The surface covered by the binder is a largely helical patch on a DUF6455 family protein from Rhodobacterales, where aromatic and methionine side chains lie beside positively charged arginines. The binder is a nanobody with binding loops CDR1, CDR2 and CDR3, and each chain is numbered sequentially rather than by an antibody scheme. All structures and outcomes here are computed predictions, plausible but untested by experiment.

Target sequence: MSSNILHLGDPVTHFWMTRAVARIMGVNLSDAMAEGALSAKAYSDMVTTCRKCPLVAECQHWLATEAVPQNAAFEGCPNRCTLERLQ

Starting nanobody: DVQLVESGGGLVQAGGSLRLSCAASGFTFSKYDMYWGRQAPGKGREWVSGIDLTFGIAAYASSVKGRFTISRDNAKNTLYLQMNNLKPEDTALYYCVKERNGGFINPFRPYANGYWGQGTQVTVSS

Predicted structure:
């Protein structure tokens, strides 16, 4: 078995997690880019930050929950502060 | 009027391939996430694969991941599904789906509540 080296989560999975978390918090990342509030690099950095998150299963469960309130935040999200600034 | 016209279905032997197309009109195609859904005989609707509007990044149901590839051509208002290594359980009516205004694809809570096309039949014989 390979050693447990730092695993970045799957980039596609975390793209979708980042985007879904943002949309529940009321942030449209595509609009933020078009308005100049979010650079392409900053967006990529958010996805990379999400890929390092230790709470993947918890976040995915939260994202699957139908009753998540509008503008709710996932408390353990490492992108929470960045997303709040984009609101 | 939103119109979604699927094509490319047919009868194919297990292990074979098909490429589905969806011609879209009546809306600004590039402004919407798009996905494929399917409905097998006697079953409910199943979300198959989606593609985001900004970067063209795909998500797949676990049952098709590694075998199916979604793509879009915004210049031609066309959505595609390349289906490889087809299995009898892939037999279904396949639908192109536009997300609702203000909606977004959430692969963690797959959703069949968009605007659905007419469908194209895929039949996979063993």
């Amino acid at each position: 078995m390979s050693s447990n080296i730092l695993h970045l989560g799957d980039p596609v999975t975390h793209f979708w997690m980042t985007r879904a978390v943002a949309r529940i918090m009321g942030v449209n990342l595509s609009d933020a880019m078009a308005e100049g509030a979010l650079s392409a690099k900053a967006y990529s950095d958010m996805v990379t930050t999400c890929r390092k998150c230790p709470l993947v299963a918890e976040c995915q469960h939260w994202l699957a929950t139908e009753a998540v309130p509008q503008n709710a935040a996932f408390e353990g999200c490492p992108n929470r502060c960045t997303l709040e600034r984009l609101q | 009027d939103v119109q979604l016209v699927e094509s490319g279905g047919g009868l194919v032997q297990a292990g074979g391939s098909l490429r589905l197309s969806c011609a879209a009109s009546g809306f600004t195609f590039s402004k919407y996430d798009m996905y494929w859904g399917r409905q097998a005989p006697g079953k409910g609707r199943e979300w198959v694969s989606g593609i985001d509007l900004t970067f063209g990044i795909a998500a797949y149901a676990s049952s098709v991941k590694g075998r199916f590839t979604i793509s879009r051509d915004n210049a031609k208002n066309t959505l595609y599904l390349q289906m490889n290594n087809l299995k009898p359980e892939d037999t279904a009516l396949y639908y192109c789906v536009k997300e609702r205004n203000g909606g977004f694809i959430n692969p963690f809570r797959p959703y069949a509540n968009g605007y659905w096309g007419q469908g194209t039949q895929v039949t996979v014989s063993s």

Each variant is made from, and compared with, the best design so far, called the reference. Edited residues always belong to the binder.

Q: What happens to binding of the target when the binder carries Phe104Tyr and Ile105Ala?

A: Predicted binding improves, and this variant becomes the reference. In CDR3, Phe104 rests against target Ala20 and Arg23. Tyrosine, which adds a hydroxyl to the ring, keeps that packing and gains a hydrogen bond to the Ala20 backbone. The small Ala105 gives up isoleucine's contact with target Trp16. Among other shifts, binder Glu99 gains a salt bridge to target Arg23, and binder Arg109 reaches target Ile24. The new polar contacts may explain the gain, but neither edit can be credited alone.

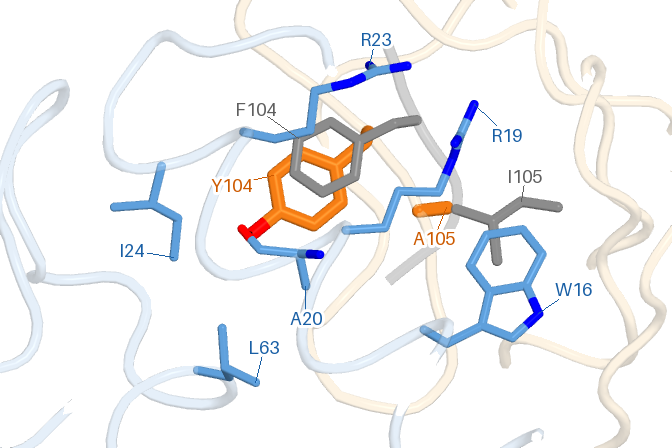
Phe104Tyr and Ile105Ala, with old side chains in gray, new ones in orange, and target residues including Trp16, Ala20 and Arg23 in blue. In every panel, a dashed line is a polar contact in that particular model; the discussion ignores those that don't recur across predictions.

Q: Do Phe108Tyr and Pro110Gly together favour or disfavour binding to the target?

A: They are predicted to disfavour it, so the reference stands. In CDR3, the ring at 108 keeps target Met17, Gln60 and Leu63 and gains packing with Ala20 and Ala64, but loses Thr13, Trp16 and a backbone hydrogen bond to Ala64. Position 110 has no lasting target contact either way. Exchanging rigid proline for flexible glycine may loosen the loop, though this pair cannot separate the two effects.

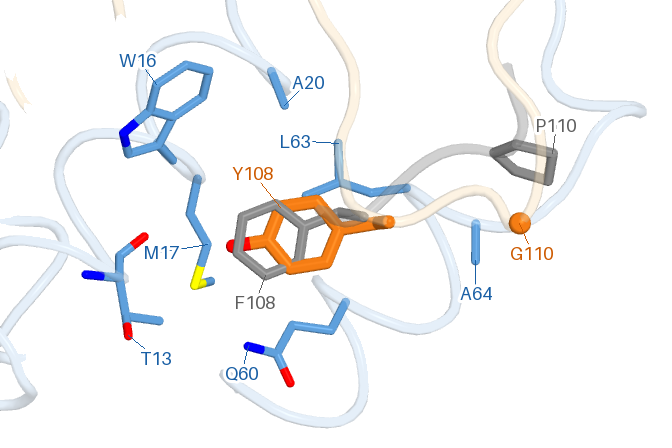
Phe108Tyr and Pro110Gly, with target Trp16, Met17, Leu63 and Ala64.

Q: Is complex formation with the target favoured or disfavoured by Pro110Arg?

A: Disfavoured, in the model, and the edit is dropped. Neither side chain at this CDR3 position holds on to the target. Elsewhere, the salt bridge from binder Glu99 to target Arg23 disappears, while one forms from binder Asp52 to target Arg19. Since both variants lacking Pro110 fare worse, proline may help by shaping the loop.

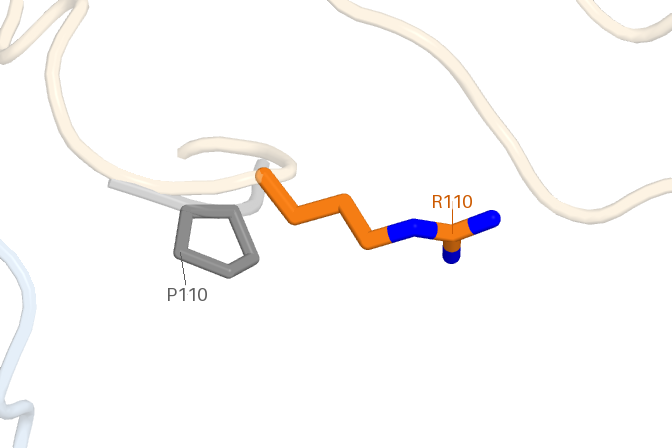
Pro110Arg, with the old binder laid onto the new pose and no target residue near enough to draw.

Q: Should I expect Thr54Asp and Ile57Lys to leave binding intact, or change it?

A: Expect a large change for the worse; neither edit is kept. In the reference CDR2, Thr54 hydrogen-bonds to target Ser30, and Ile57 lies against target Val12 and Phe15. The variant cannot be placed reliably on the target, so its contacts are unknown. A charged lysine plausibly suits that hydrophobic patch poorly, but the aspartate may also contribute.

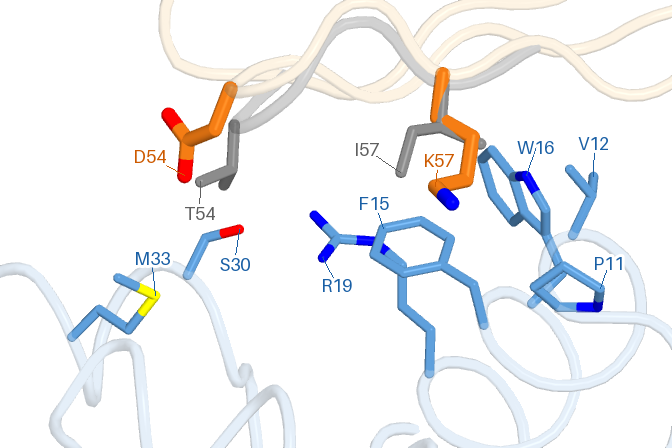
Thr54Asp and Ile57Lys laid onto the earlier pose, with target Val12, Phe15 and Ser30.

Q: Is the variant with Phe55Leu and Tyr104Trp expected to bind less well than the reference?

A: Yes, much weaker binding is predicted, and the reference stays. Phe55 in CDR2 normally nestles among target Phe15, Met33 and Tyr43, while Tyr104 in CDR3 meets target Ala20 and Arg23. No dependable arrangement of the complex emerges after the edits. Leucine may be too small to replace a ring among aromatic neighbours, although the tryptophan's share is not separated here.

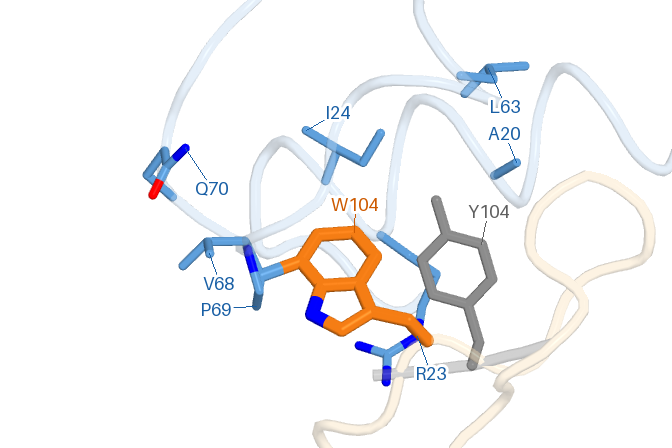
The Tyr104Trp edit, with target Ala20, Arg23 and Val68.

Q: Should I prioritize Ile51Phe when choosing which binders to make?

A: No, set it aside; predicted binding falls sharply. Ile51 in CDR2 only grazes target Trp16, and the variant has no trustworthy docked position. So faint a contact does not explain the loss. The larger ring might disturb the nanobody's own packing beneath the loop.

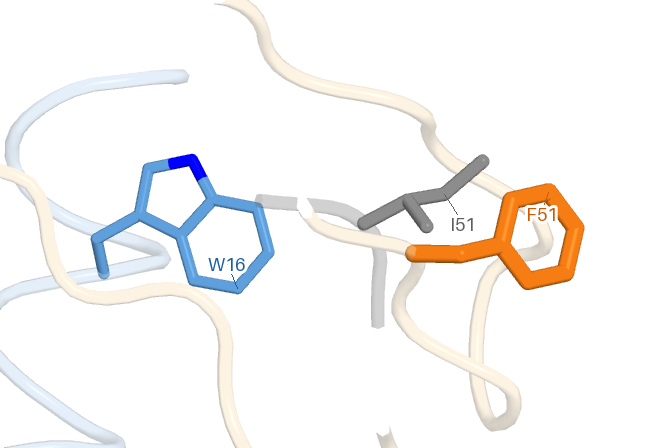
Ile51Phe, with target Trp16.

Q: What happens to binding when the binder carries Gly50Ser and Phe55Tyr?

A: Predicted binding deteriorates, and both CDR2 edits are discarded. Ser50 sits more firmly against target Trp16 than glycine does. Tyr55 keeps target Phe15 and Tyr43 but loses Met33. A polar hydroxyl may be unwelcome in this hydrophobic cluster, though the serine could share the blame.

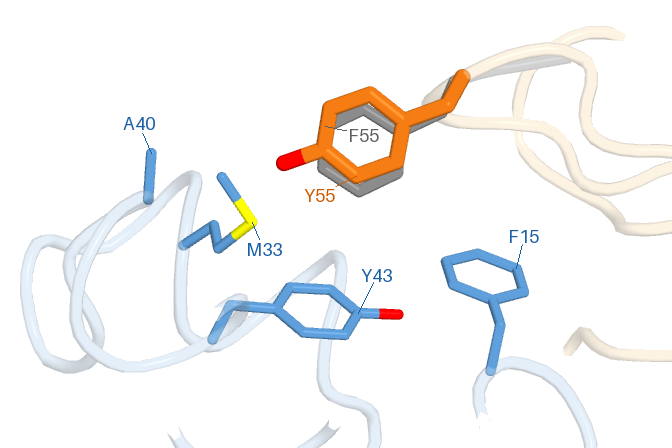
The Phe55Tyr edit, with target Phe15, Met33, Ala40 and Tyr43.

Q: Does Tyr104Lys favour or disfavour binding to the target?

A: It disfavours binding in the model and is not retained. This CDR3 tyrosine packs against target Ala20 and Arg23 and hydrogen-bonds to the Ala20 backbone, whereas lysine merely brushes target Arg23, Pro69 and Gln70. Losing a broad ring and bringing positive charge near an arginine are both plausible costs.

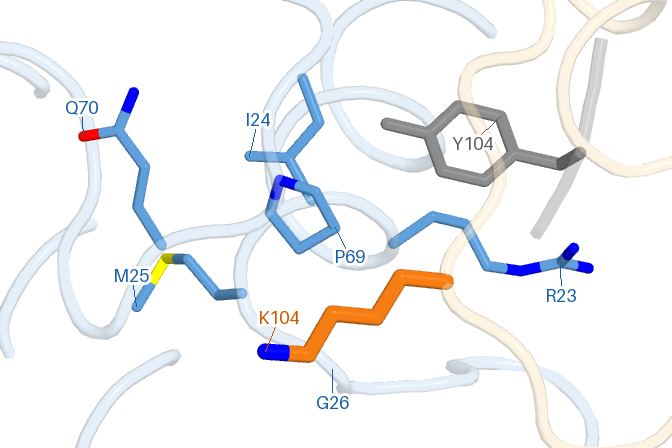
Tyr104Lys, with the old binder laid onto the new pose, beside target Arg23, Pro69 and Gln70.

Q: Is complex formation favoured or disfavoured by Tyr104Trp alone?

A: Neither; predicted formation is about the same, and the reference keeps tyrosine. Tryptophan gives up the contacts with target Ala20 and Arg23 and only skims Val68, so the contacts do not explain why it is tolerated. Aromatic character may matter more here than one hydrogen bond. The result also points to Phe55Leu as the likelier cause of the earlier pair's large loss.

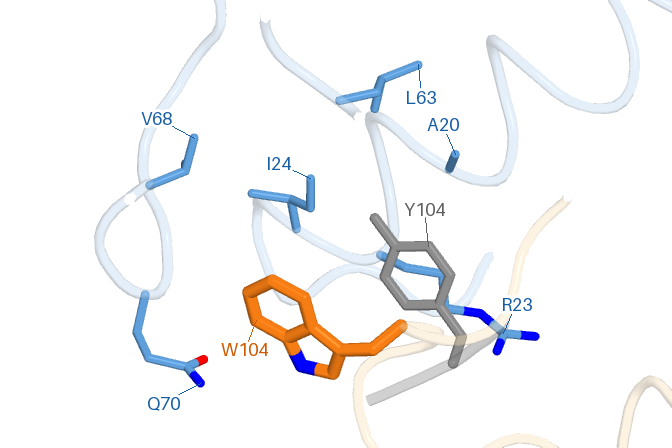
Tyr104Trp, with target Ala20, Arg23 and Val68.

Q: Should I expect Asp33Arg to leave binding intact, or change it?

A: Expect it to change greatly, for the worse, so aspartate stays. Asp33 in CDR1 forms a salt bridge with target Arg19, and with arginine in its place the model finds no convincing complex. The edit probably turns attraction into repulsion, while also adding bulk.

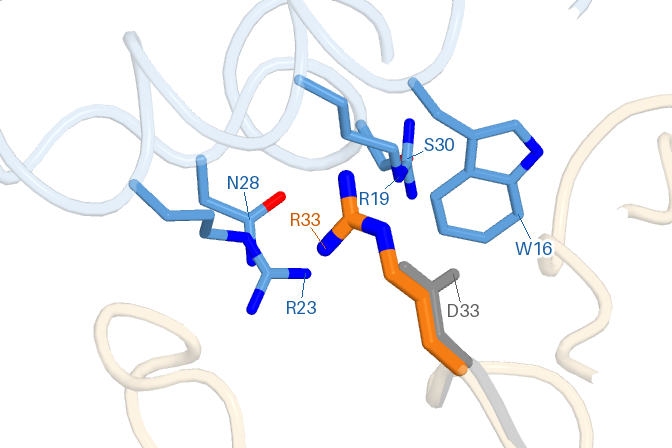
Asp33Arg laid onto the earlier pose, with target Trp16, Arg19 and Arg23.

Q: Is the Phe55Trp variant predicted to bind less well than the reference?

A: Yes, weaker binding is expected, and the edit is left behind. Tryptophan at this CDR2 position touches the same target residues as phenylalanine, namely Phe15, Met33 and Tyr43, so no lost partner accounts for the decline. Taken with the leucine and tyrosine variants, it suggests a site fitted to phenylalanine's size and nonpolar ring.

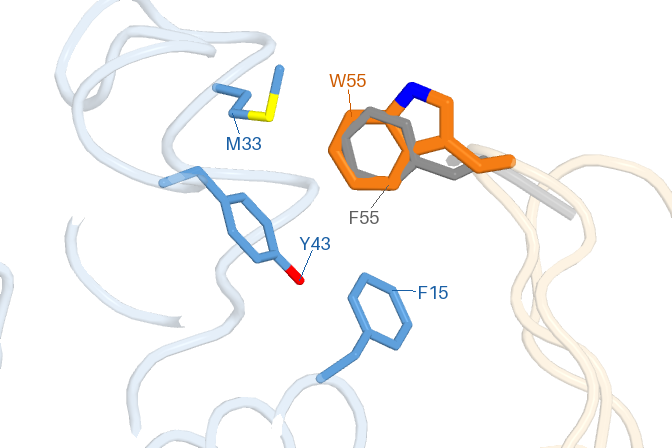
Phe55Trp, with target Phe15, Met33 and Tyr43.

Q: Should I prioritize Asp33Trp with Asp52Trp when choosing which binders to make?

A: No, pass over this pair; predicted binding drops steeply. In the reference, Asp33 in CDR1 pairs with target Arg19, and Asp52 in CDR2 tucks against target Phe15, Trp16 and Arg19. The variant's placement is too uncertain to assign contacts. Bulky neutral rings probably crowd this spot while removing the negative charge that complements the arginine.

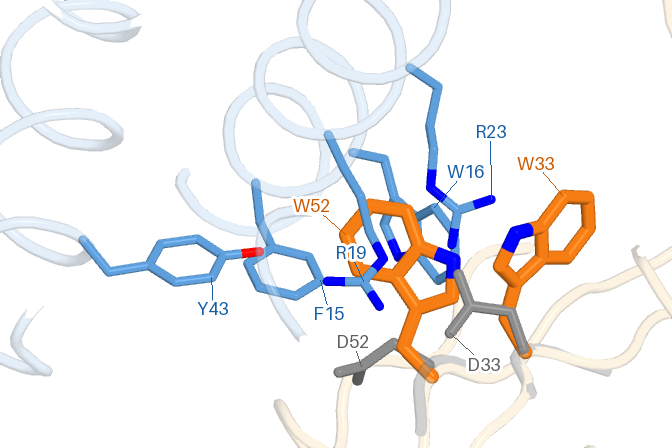
Asp33Trp and Asp52Trp laid onto the earlier pose, with target Phe15, Trp16 and Arg19.

Q: What happens to binding when the binder carries Phe55Tyr and Asn106Met?

A: Modelled binding deteriorates severely, and the reference is unchanged. Tyr55 in CDR2 again keeps target Phe15 and Tyr43 while losing Met33. In CDR3, Asn106 lightly contacts target Trp16 and Ala20, whereas methionine finds no consistent partner. The loss exceeds that of the other Phe55Tyr variant, hinting that the short, polar asparagine matters, but no variant isolates it.

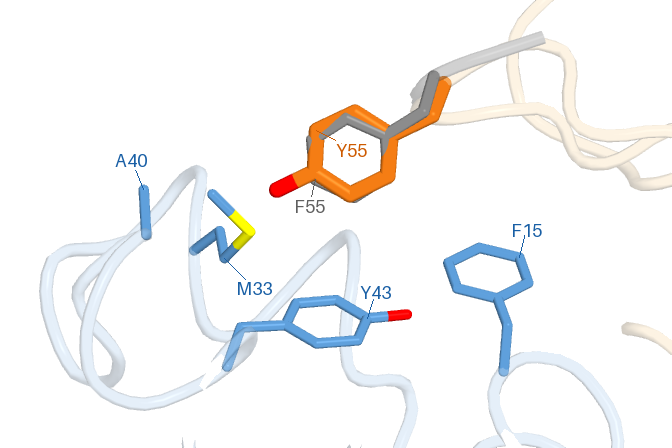
The Phe55Tyr edit, with target Phe15, Met33, Ala40 and Tyr43.

Q: Does Leu53Ser favour or disfavour binding to the target?

A: It is predicted to favour binding, and the variant becomes the new reference. Leu53 in CDR2 leans on target Ser30, whereas serine hydrogen-bonds to target Arg19. A small hydroxyl side chain seems better matched to these polar neighbours than a hydrophobic one. Binder Arg109 loses its contact with target Ile24, as it does in several poorer variants, so that contact appears dispensable.

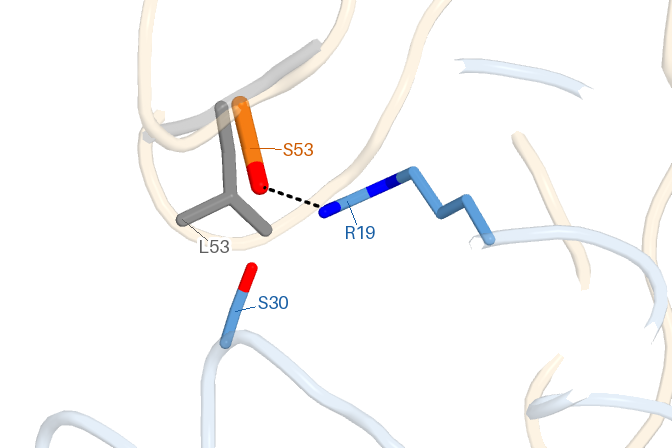
Leu53Ser, with target Arg19 and Ser30.

Q: Is complex formation favoured or disfavoured by Phe108Tyr alone?

A: Neither; computed binding stays roughly level, and the reference remains as it is. The CDR3 ring still meets target Met17, Gln60 and Leu63, though it loses Trp16. This site apparently tolerates a hydroxyl. That casts suspicion on Pro110Gly in the earlier pairing, although the reference has changed since then.

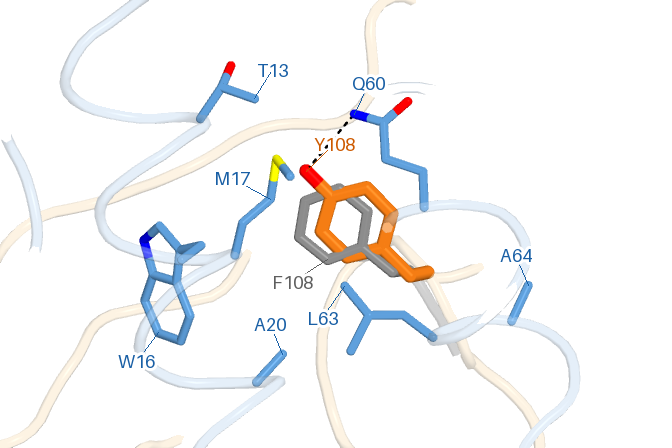
Phe108Tyr, with target Trp16, Met17, Gln60 and Leu63.

Q: Should I expect Thr54Leu and Ile57Leu to leave binding intact, or change it?

A: Expect much poorer binding; these CDR2 edits are not carried forward. Leu54 lies against target Ser30, Met33 and Tyr43, but its side chain cannot make threonine's hydrogen bond to Ser30. Leu57 keeps target Phe15 while losing Val12 and a backbone hydrogen bond to Trp16. Added hydrophobic contact seems not to compensate, and even the branching of the side chain at 57 may matter.

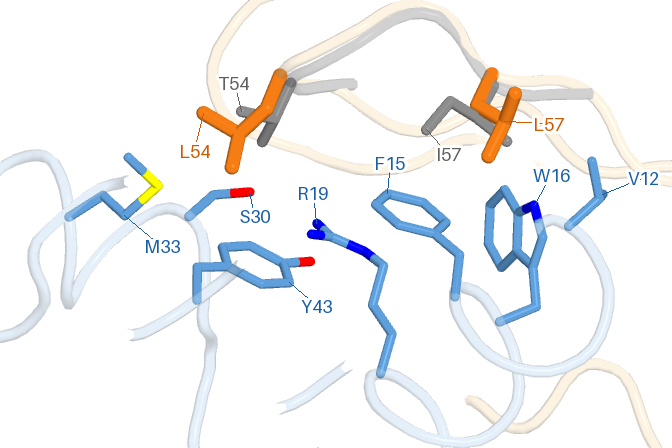
Thr54Leu and Ile57Leu, with target Val12, Phe15, Trp16 and Ser30.

Q: Would the variant with Thr54Gln and Phe108Tyr be expected to bind less well than the reference?

A: Yes, weaker binding is predicted, and the reference holds. Gln54 in CDR2 preserves the hydrogen bond to target Ser30, and Tyr108 in CDR3 trades target Trp16 for Ala64. However, binder Asp52 and Ser53 lose their contacts with target Arg19, and binder Tyr35 parts from target Trp16. Because Phe108Tyr alone is about neutral, the longer glutamine is the likelier cause, perhaps by displacing its neighbours.

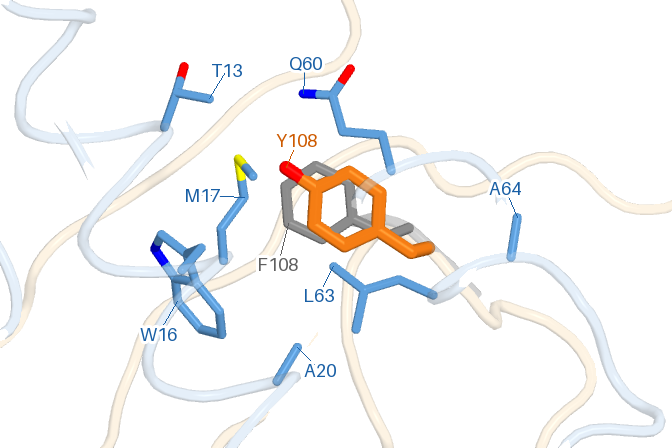
The Phe108Tyr edit, with target Trp16, Met17, Leu63 and Ala64.

Q: Should I prioritize Phe108Tyr with Tyr111Leu when choosing which binders to make?

A: Yes, prioritize the pair; predicted binding rises, and both CDR3 edits are kept. Tyr108 retains target Trp16, Met17 and Leu63, releases Gln60 and adds Ala20 and Ala64. Tyr111 has only a glancing contact with target Glu66, and leucine has none that persists. As Phe108Tyr alone changes little, Leu111 may help indirectly, perhaps by letting the loop seat the ring differently.

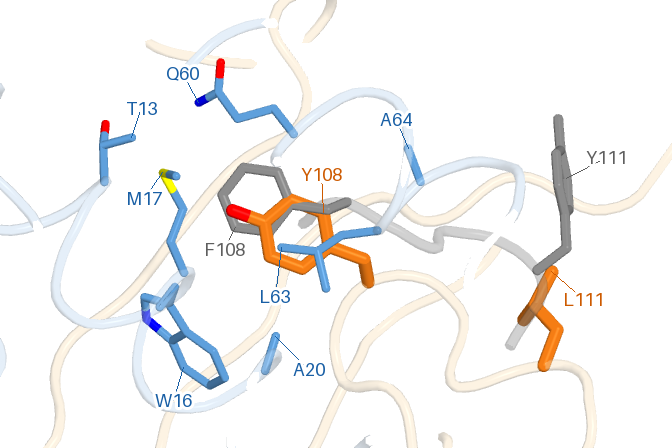
Phe108Tyr and Tyr111Leu, with target Trp16, Met17, Ala20, Leu63 and Ala64.

This last variant is the best design overall, carrying Leu53Ser, Phe104Tyr, Ile105Ala, Phe108Tyr and Tyr111Leu. It is predicted to bind far better than the starting nanobody, with moderate confidence in the modelled interface.

Final nanobody: DVQLVESGGGLVQAGGSLRLSCAASGFTFSKYDMYWGRQAPGKGREWVSGIDSTFGIAAYASSVKGRFTISRDNAKNTLYLQMNNLKPEDTALYYCVKERNGGYANPYRPLANGYWGQGTQVTVSS

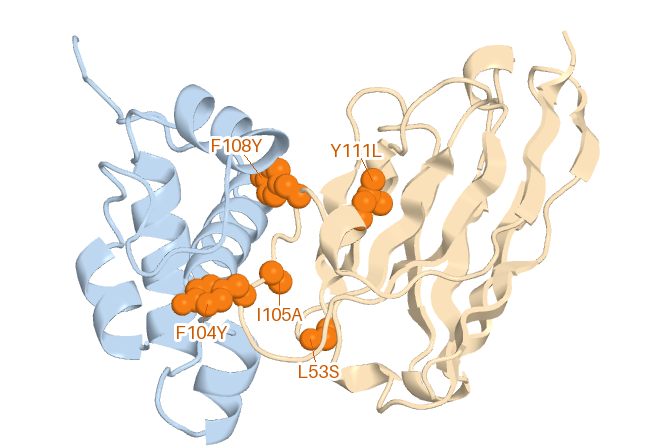
The whole final complex, with the target in pale blue, the binder in pale orange and side chains that differ from the start as orange spheres.

The predictions favour a binder that surrounds target Trp16 and offers acidic partners to the nearby arginines, with binder Asp33 facing target Arg19 and binder Glu99 facing target Arg23. In CDR2, they favour compact polar residues at 52, 53 and 54, with Thr54 hydrogen-bonded to target Ser30. Beside these belong closely fitted hydrophobic side chains: binder Phe55 among target Phe15, Met33 and Tyr43, and binder Ile57 against target Val12 and Phe15.

In CDR3, they favour aromatic rings at 104 and 108 and proline at 110, with alanine at 105 and leucine at 111 supported only as parts of pairs. Binder Tyr108 covers the patch around target Trp16, Met17 and Leu63. The seat of binder Tyr104 is less fixed, since in the final model it lies along target Ile24 to Gly26, Pro69 and Gln70 and hydrogen-bonds to Asn71.

The predictions argue against positive charge at binder positions 33 and 104, a bulky ring at 51, and replacing Phe55 or Pro110. On the evidence of paired edits, they also discourage tryptophans at 33 and 52, exchanging Thr54 or Ile57, and methionine at 106.